Scientist: A phenylalanine on a strand of our target, an AsnC family transcriptional regulator, sits amid the binding site, beside a helix. The binder is a helical minibinder of 93 residues.

Target: MKDIIQLDSLDKRILNALQKDANLNGIALAEAVSSSPASCWRRIRAMQDAGILNKPVYLVDRIAVNKDIDVICMLKLVSHSELDAISFESFINQQDNIVECYTVSGEWDYLLRIVETDIRSYETFLKKVLLRHPTVAHANSRFALSRIKYTTAIPV

Starting binder: SDRDERARREFARQLLEQWEEQAEKLEAKREKYREYRRRGPDSGSPEGRRIESQYRRSLREFRIISRIPRAFFKAHGDDEPEDRIEEFRRLFR

Computed backbone of the complex, before any changes:
Amino acid sequence: MKDIIQLDSLDKRILNALQKDANLNGIALAEAVSSSPASCWRRIRAMQDAGILNKPVYLVDRIAVNKDIDVICMLKLVSHSELDAISFESFINQQDNIVECYTVSGEWDYLLRIVETDIRSYETFLKKVLLRHPTVAHANSRFALSRIKYTTAIPV
Amino acid sequence: SDRDERARREFARQLLEQWEEQAEKLEAKREKYREYRRRGPDSGSPEGRRIESQYRRSLREFRIISRIPRAFFKAHGDDEPEDRIEEFRRLFR
């Protein structure tokens, strides 16, 4: 917390409310956080300008749209060169079905989260796309079975 | 191609490993549930509800993972997918 912008109690209440329901606006938000619409708007604008609050998006239920396969894929590159990392990361950013990608410590270089319709589609993506990229040496696919918790909310 | 076939075999190995892991988890939860039932505690106790819930979840997850190797072998034109499933089952031992 001790950053350039210090969040007061009202700022925190606004952030918590909007992370639960970004459709709250005007009077509804002001009532939820015990403030005025004008104050909320100014604070929201300030937090957006500071990069604290990003643009809102809707969330989609992957099962409802037939994305039944949810894979955590650990991946190792052929080399640790900066050129290979740049090439791989550019390639990853082009793949819509890769919904998260992190560099990780340890034996593996990257962690990917990949969603697909079914196992055949995932195998095709793995074999014909991911493993075909020249920077990729190994991939280990772990299937997510039960989704116990998923939230984009950051408690403040 | 040789690259595609190596990738397919490695993926199959990963599926078998994950299926075996889930079978081992299920068997452990099933045994704990059976042991709890033999002692005679009612199903309403907090401990009993936790043990049954863990078993039921493990059973659901095993059912999910079990469908994946079957679909995989069928997609690759395996005439006898049940034989491949039986190979998976032997890995439980």
């Amino acid at each position: 917390m001790k950053d350039i912008i210090q969040l007061d109690s009202l700022d925190k209440r606004i952030l918590n409310a909007l992370q639960k329901d970004a459709n709250l606006n005007g009077i509804a938000l002001a009532e939820a956080v015990s403030s005025s619409p004008a104050s909320c708007w100014r604070r929201i604008r300030a937090m957006q300008d500071a990069g604290i609050l990003n643009k809102p998006v809707y969330l989609v239920d992957r099962i409802a749209v037939n994305k039944d396969i949810d894979v955590i894929c650990m991946l190792k590159l052929v080399s640790h060169s900066e050129l290979d990392a740049i090439s791989f990361e550019s390639f990853i950013n082009q793949q819509d079905n890769i919904v998260e990608c992190y560099t990780v410590s340890g034996e593996w270089d990257y962690l990917l989260r990949i969603v697909e319709t079914d196992i055949r589609s995932y195998e095709t993506f793995l074999k014909k796309v991911l493993l075909r990229h020249p920077t990729v040496a190994h991939a280990n696919s772990r299937f997510a079975l039960s989704r116990i918790k998923y939230t984009t909310a950051i408690p403040v | 191609s040789d690259r595609d076939e190596r990738a397919r075999r490695e993926f199959a190995r990963q599926l078998l490993e994950q299926w075996e892991e889930q079978a081992e988890k299920l068997e452990a939860k099933r045994e704990k549930y059976r042991e709890y039932r033999r002692r005679g505690p009612d199903s309403g106790s907090p401990e009993g509800r936790r043990i049954e819930s863990q078993y039921r979840r493990s059973l659901r997850e095993f059912r999910i993972i079990s469908r994946i190797p079957r679909a995989f072998f069928k997609a690759h034109g395996d005439d006898e997918p049940e034989d491949r499933i039986e190979e998976f089952r032997r890995l439980f031992r």

Colleague: Every structure and outcome here is computed, with no experimental confirmation. Positions refer to the binder.

Scientist: With A to R at position 7, L to W at 15, F to R at 72 and H to R at 76, is binding tightened or loosened?

Colleague: Loosened, the prediction says, and the binder's placement becomes uncertain. Binder A7 lies against target K127, so arginine there may meet charge repulsion, while tryptophan may crowd target F143.

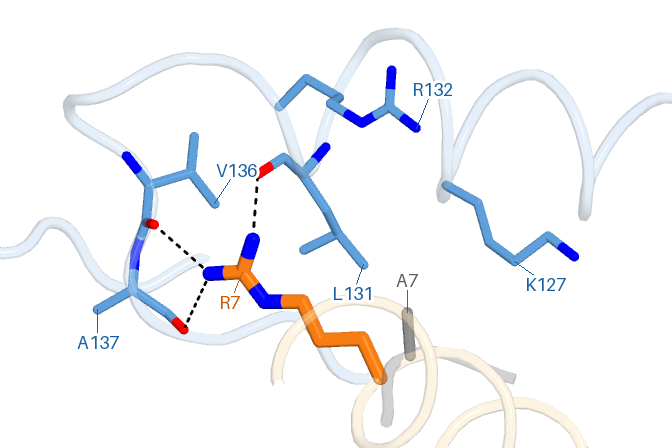
A to R at position 7 near K127, L131 and R132, with the old side chain gray, the new orange and target residues blue. These views use one predicted model apiece and draw its polar contacts as dashes; the text counts only contacts that most of the models share.

Scientist: Which direction does binding move with F to Y at position 11, E to D at 61 and H to Y at 76?

Colleague: Downward in the prediction, with no reliable placement. Binder F11 nestles among target I119, Y122, L126 and F143, a greasy pocket where a hydroxyl may be costly to bury.

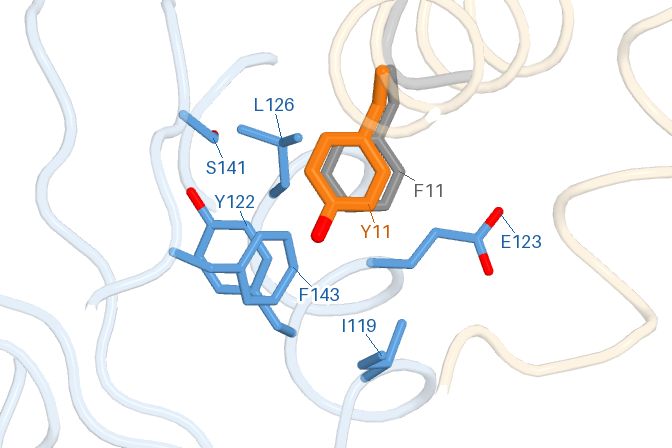
F to Y at position 11, among target I119, Y122, L126 and F143.

Scientist: Are D to A at position 4, E to D at 21 and Q to F at 22 likely to hurt?

Colleague: Yes, weaker binding is expected. The new contacts are unclear, but alanine cannot keep position 4's salt bridges to target K128 and R132, and aspartate may fall short of target R142.

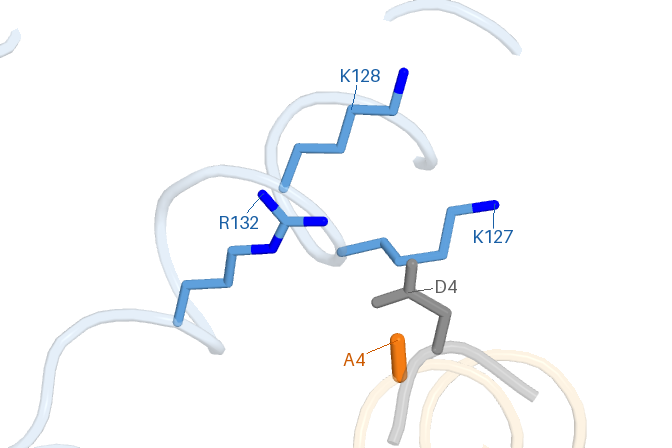
D to A at position 4, near target K127, K128 and R132.

Scientist: Do F to Y at position 11 and Q to L at 14 tighten or loosen binding?

Colleague: Loosen it, as modelled, leaving the arrangement unsettled. Binder Q14 hydrogen bonds to the backbone of target A139 and S141, which leucine's side chain cannot do. The tyrosine may share the blame.

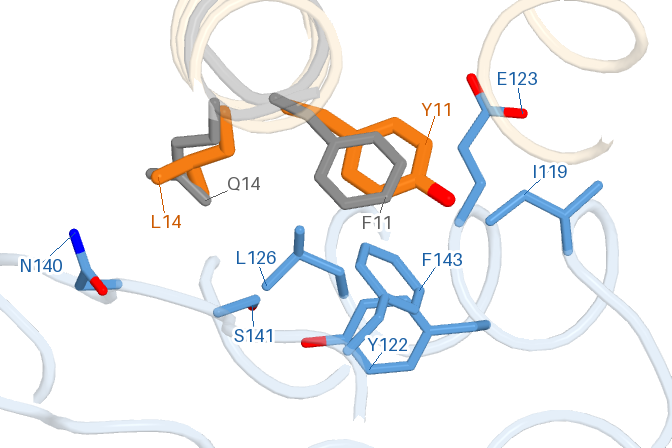
F to Y at position 11 and Q to L at 14, near target L126, N140, S141 and F143.

Scientist: Where does binding go with Q to H at position 14 and E to Q at 21?

Colleague: Predicted binding falls, and no dependable complex emerges. Histidine may miss glutamine's backbone hydrogen bonds, and position 21 loses the charge that pairs with target R142.

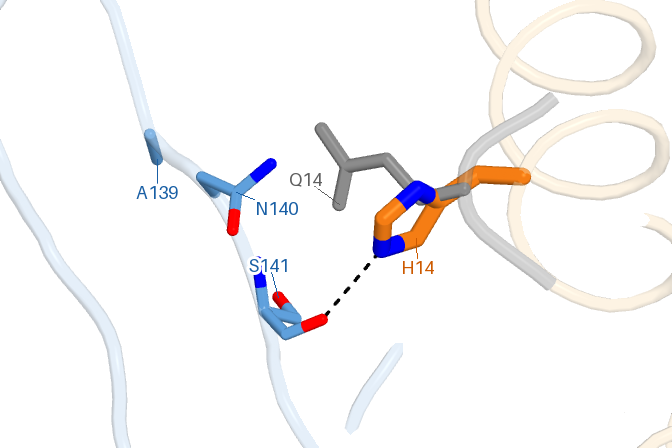
Q to H at position 14, beside target A139, N140 and S141.

Scientist: Would F to P at position 11, E to D at 61 and F to L at 72 hurt?

Colleague: Yes, they are predicted to, and the docking is uncertain. Proline may distort the binder's first helix just where it fills the pocket.

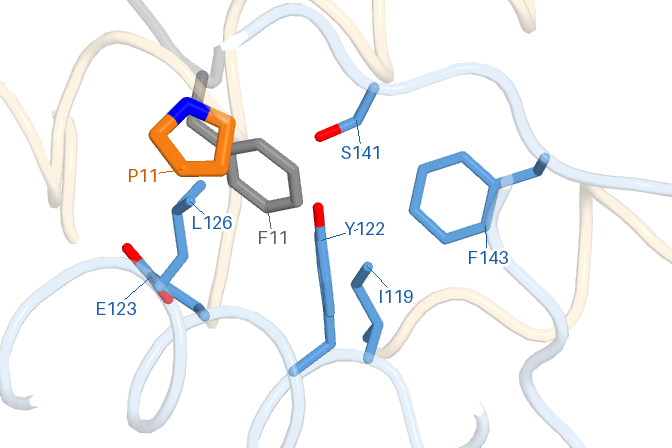
F to P at position 11, facing target Y122, L126 and F143.

Scientist: With Q to E at position 18 and E to I at 27, is binding tighter or looser?

Colleague: Looser, by the computation, with no clear placement. Binder Q18 hydrogen bonds to the backbone of target S141 and F143, and glutamate lacks its donor group. That seems the likelier cause, since position 27 has no lasting target contact.

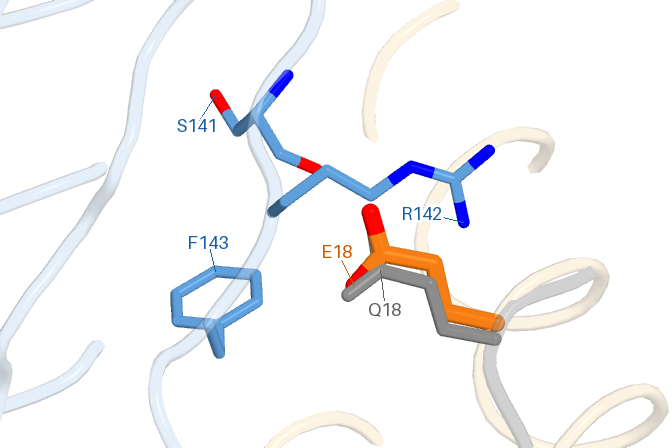
Q to E at position 18, beside target S141, R142 and F143.

Scientist: Which way does binding move with R to A at position 3, F to E at 11, E to Y at 61 and F to W at 72?

Colleague: Downward, as predicted for a complex whose geometry is now doubtful. Glutamate would put charge in the greasy pocket, and alanine gives up a hydrogen bond to the backbone of target L131.

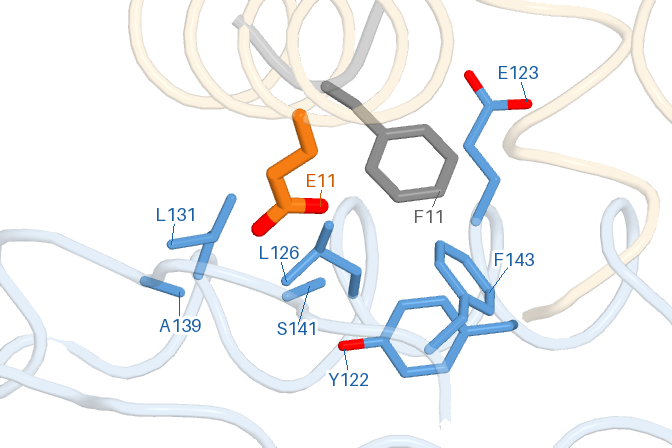
F to E at position 11, laid onto the earlier pose near target L126 and F143.

Scientist: Are D to E at position 4, E to Q at 21 and E to D at 61 likely to hurt?

Colleague: No, predicted binding stays about the same. Binder E4 keeps both salt bridges, and binder D61 still hydrogen bonds to target S146, now joined by binder R60. Position 21 lets go of target R142, so that bridge looks dispensable or compensated. The starting design remains the running best.

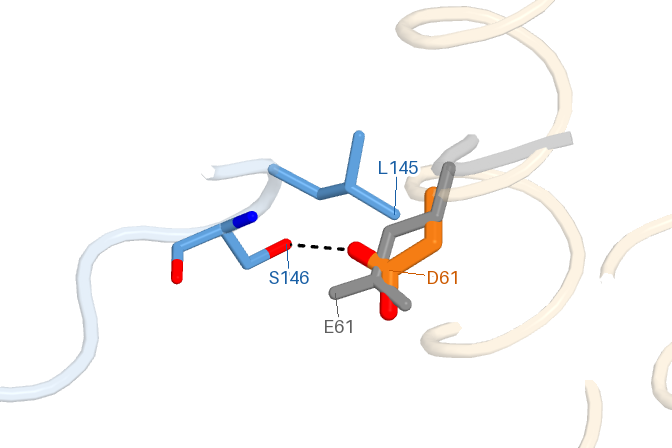
E to D at position 61, beside target L145 and S146.

Scientist: Do Q to P at position 18, R to K at 57, F to W at 72 and A to K at 75 tighten or loosen binding?

Colleague: Loosen it, in a prediction that cannot place the binder firmly. Proline removes the amide that grips the target strand and may kink the helix. Lysine 75 may also repel target R120.

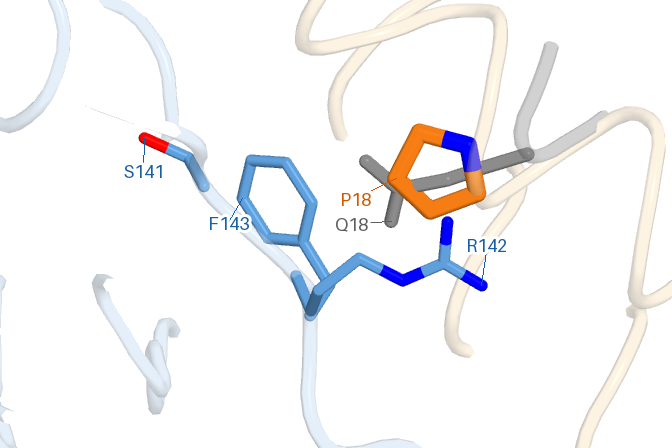
Q to P at position 18, laid onto the earlier pose near target S141, R142 and F143.

Scientist: Which direction does binding take with A to I at position 7 and F to L at 11?

Colleague: Sharply upward in the prediction, making this the running best. Binder I7 touches target L131 as well as K127. Binder L11 keeps target E123, L126 and F143 but leaves I119 and Y122, while binder L15 picks up target I119. More bulk at 7 and less at 11 may seat the helix better, though neither change is isolated.

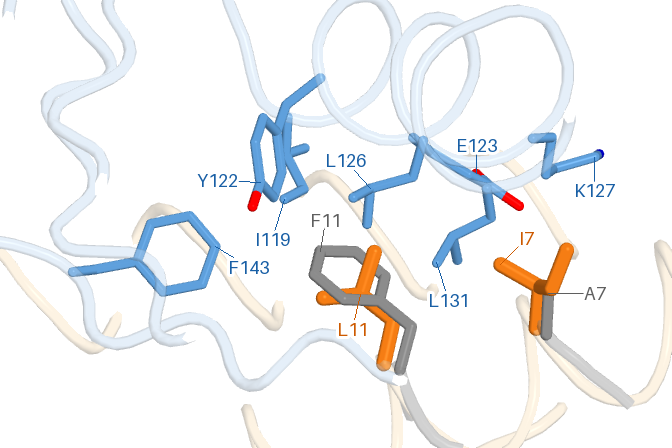
A to I at position 7 and F to L at 11, near target L126, K127, L131 and F143.

Scientist: On that design, would D to H at position 4 and L to F at 11 hurt?

Colleague: Yes, predicted binding drops steeply and the placement turns unreliable. Histidine gives up a salt bridge to target K128, and the restored ring may fit poorly alongside binder I7.

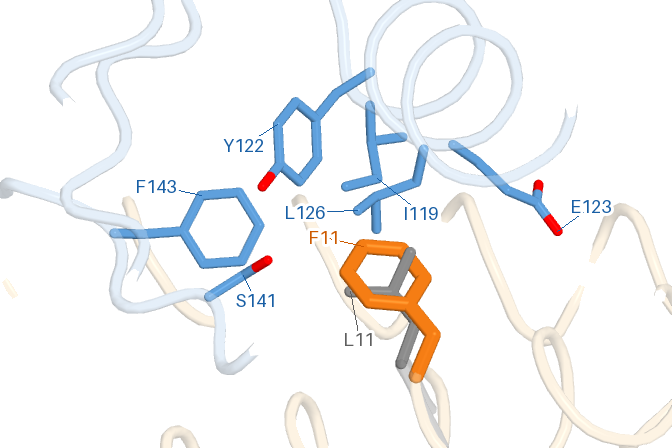
L to F at position 11, among target Y122, L126 and F143.

Scientist: With R to E at position 3, R to I at 8, L to M at 11 and A to K at 71, is binding tightened or loosened?

Colleague: Greatly loosened, as modelled, with no trustworthy contacts to examine. Glutamate cannot donate binder R3's hydrogen bond to the backbone of target L131, and flexible methionine may fill the pocket less snugly.

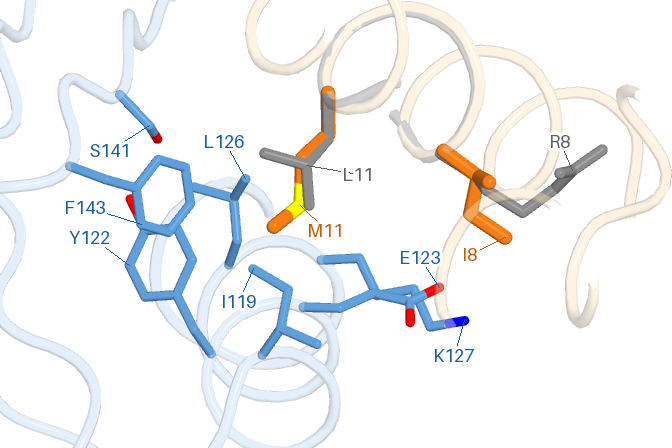
L to M at position 11 and R to I at 8, near target E123, L126, K127 and F143.

Scientist: Where does binding go with Q to M at position 22, R to Y at 57 and I to D at 68?

Colleague: Far down in the prediction, and the docking is unresolved. Binder I68 rests against target I69, I119 and F143, so aspartate would probably shed water there without finding a polar partner.

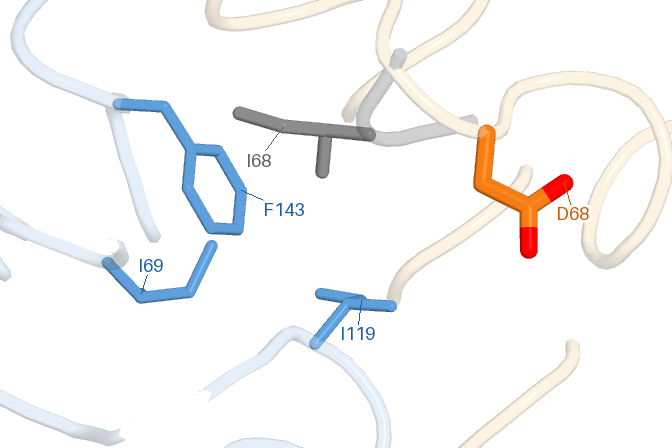
I to D at position 68, laid onto the earlier pose near target I69, I119 and F143.

Scientist: Are R to V at position 8, L to K at 15, I to S at 64 and F to Y at 72 likely to hurt?

Colleague: Yes, much weaker binding is expected, without a settled arrangement. Binder L15, I64 and F72 together cover target I119, F143 and L145, and more polar replacements probably suit that surface poorly.

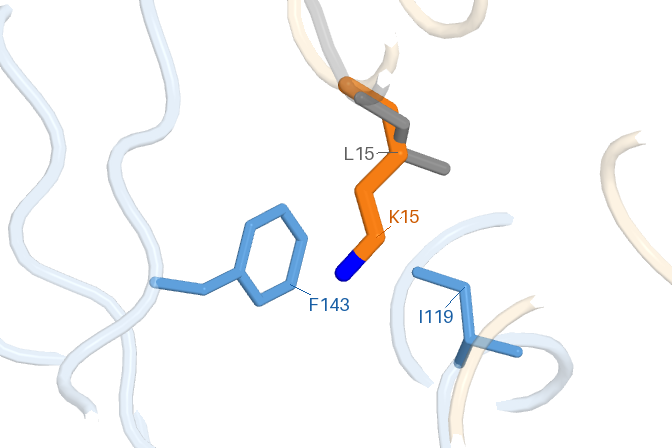
L to K at position 15, laid onto the earlier pose near target I119 and F143.

Scientist: Do L to E at position 11, I to V at 65 and F to D at 72 tighten or loosen binding?

Colleague: Computed binding is far looser, and the binder's location is in doubt. Acids replace side chains touching target L126, F143 and I119, again suggesting a penalty for buried charge.

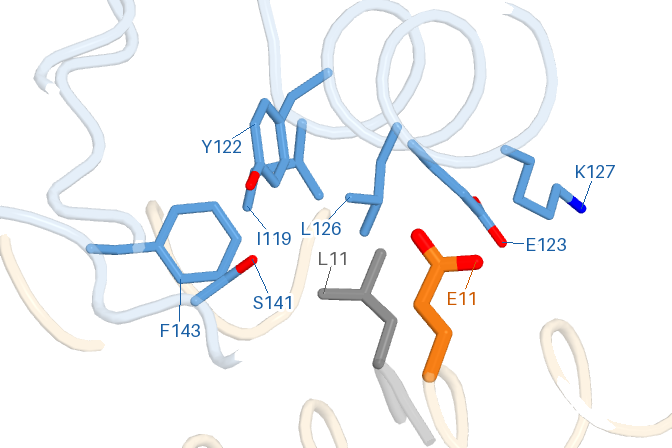
L to E at position 11, near target E123, L126 and F143.

Scientist: Which way does binding move with R to S at position 8, I to L at 64 and A to L at 75?

Colleague: Upward, by the prediction, and this round supplies the running best. Where arginine only grazes target E123, serine hydrogen bonds to both E123 and K127. Binder L75 reaches target R120, and binder L64 stays against target L145. The gains apparently outweigh lost packing between position 15 and target I119, and between 61 and target S146.

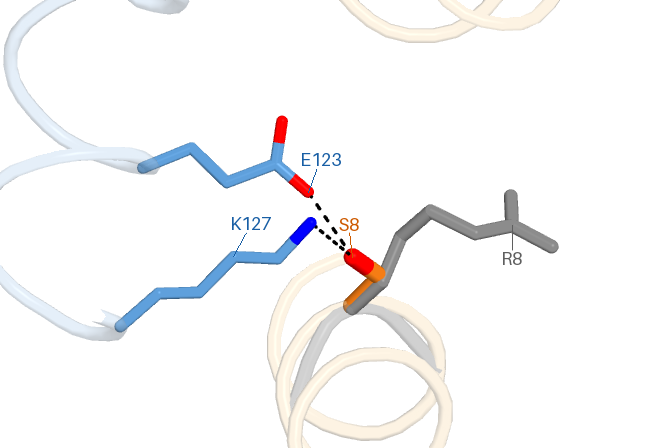
R to S at position 8, beside target E123 and K127.

Scientist: Would E to D at position 10, E to A at 24, P to A at 69 and L to K at 91 hurt?

Colleague: No, they are predicted to help, and all are kept. None holds a target contact before or after, so direct contacts don't explain it, though removing proline may steady the second helix. Elsewhere, positions 11, 18 and 61 gain packing with target Y122, F143 and S146 respectively, while 4 loses its bridge to target K128 and 18 its bond to target S141.

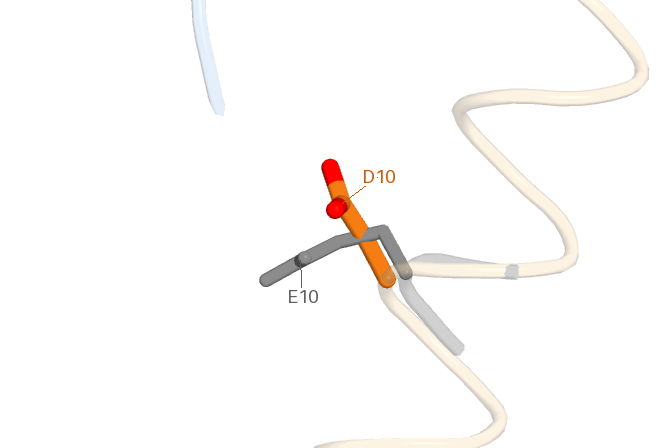
E to D at position 10, with no target residue near enough to draw.

Scientist: Which design is best overall?

Colleague: That one, predicted to bind far better than the start. It carries binder I7, S8, D10, L11, A24, L64, A69, L75 and K91.

Final binder: SDRDERISRDLARQLLEQWEEQAAKLEAKREKYREYRRRGPDSGSPEGRRIESQYRRSLREFRLISRIARAFFKLHGDDEPEDRIEEFRRKFR

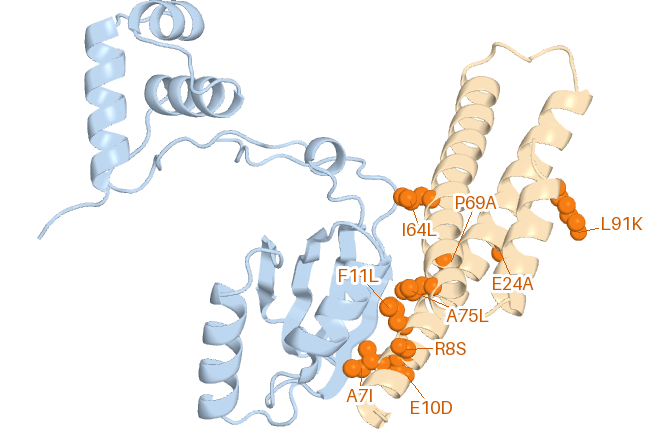
The final complex, with the target pale blue, the binder pale orange and side chains that differ from the start as orange spheres.

Scientist: So what does this target want from a binder?

Colleague: The predictions favor a nonpolar core: leucines at positions 11 and 15 and isoleucine at 68 around target F143, isoleucine at 7 against target L131, and phenylalanine at 72 against target I119. Aliphatic side chains at 64 and 65 cover target L145, and leucine at 75 meets target R120.

Around that core, they favor glutamines at 14 and 18 to bond with the target strand's backbone, serine at 8 for target E123 and K127, and an acid at 61 for target S146. The salt bridges at 4 and 21 look less essential.

Because the changes come in groups, each preference is an inference. The patterns to avoid are charge in the core, an aromatic ring at 11, proline in the contacting helices and loss of those two glutamines.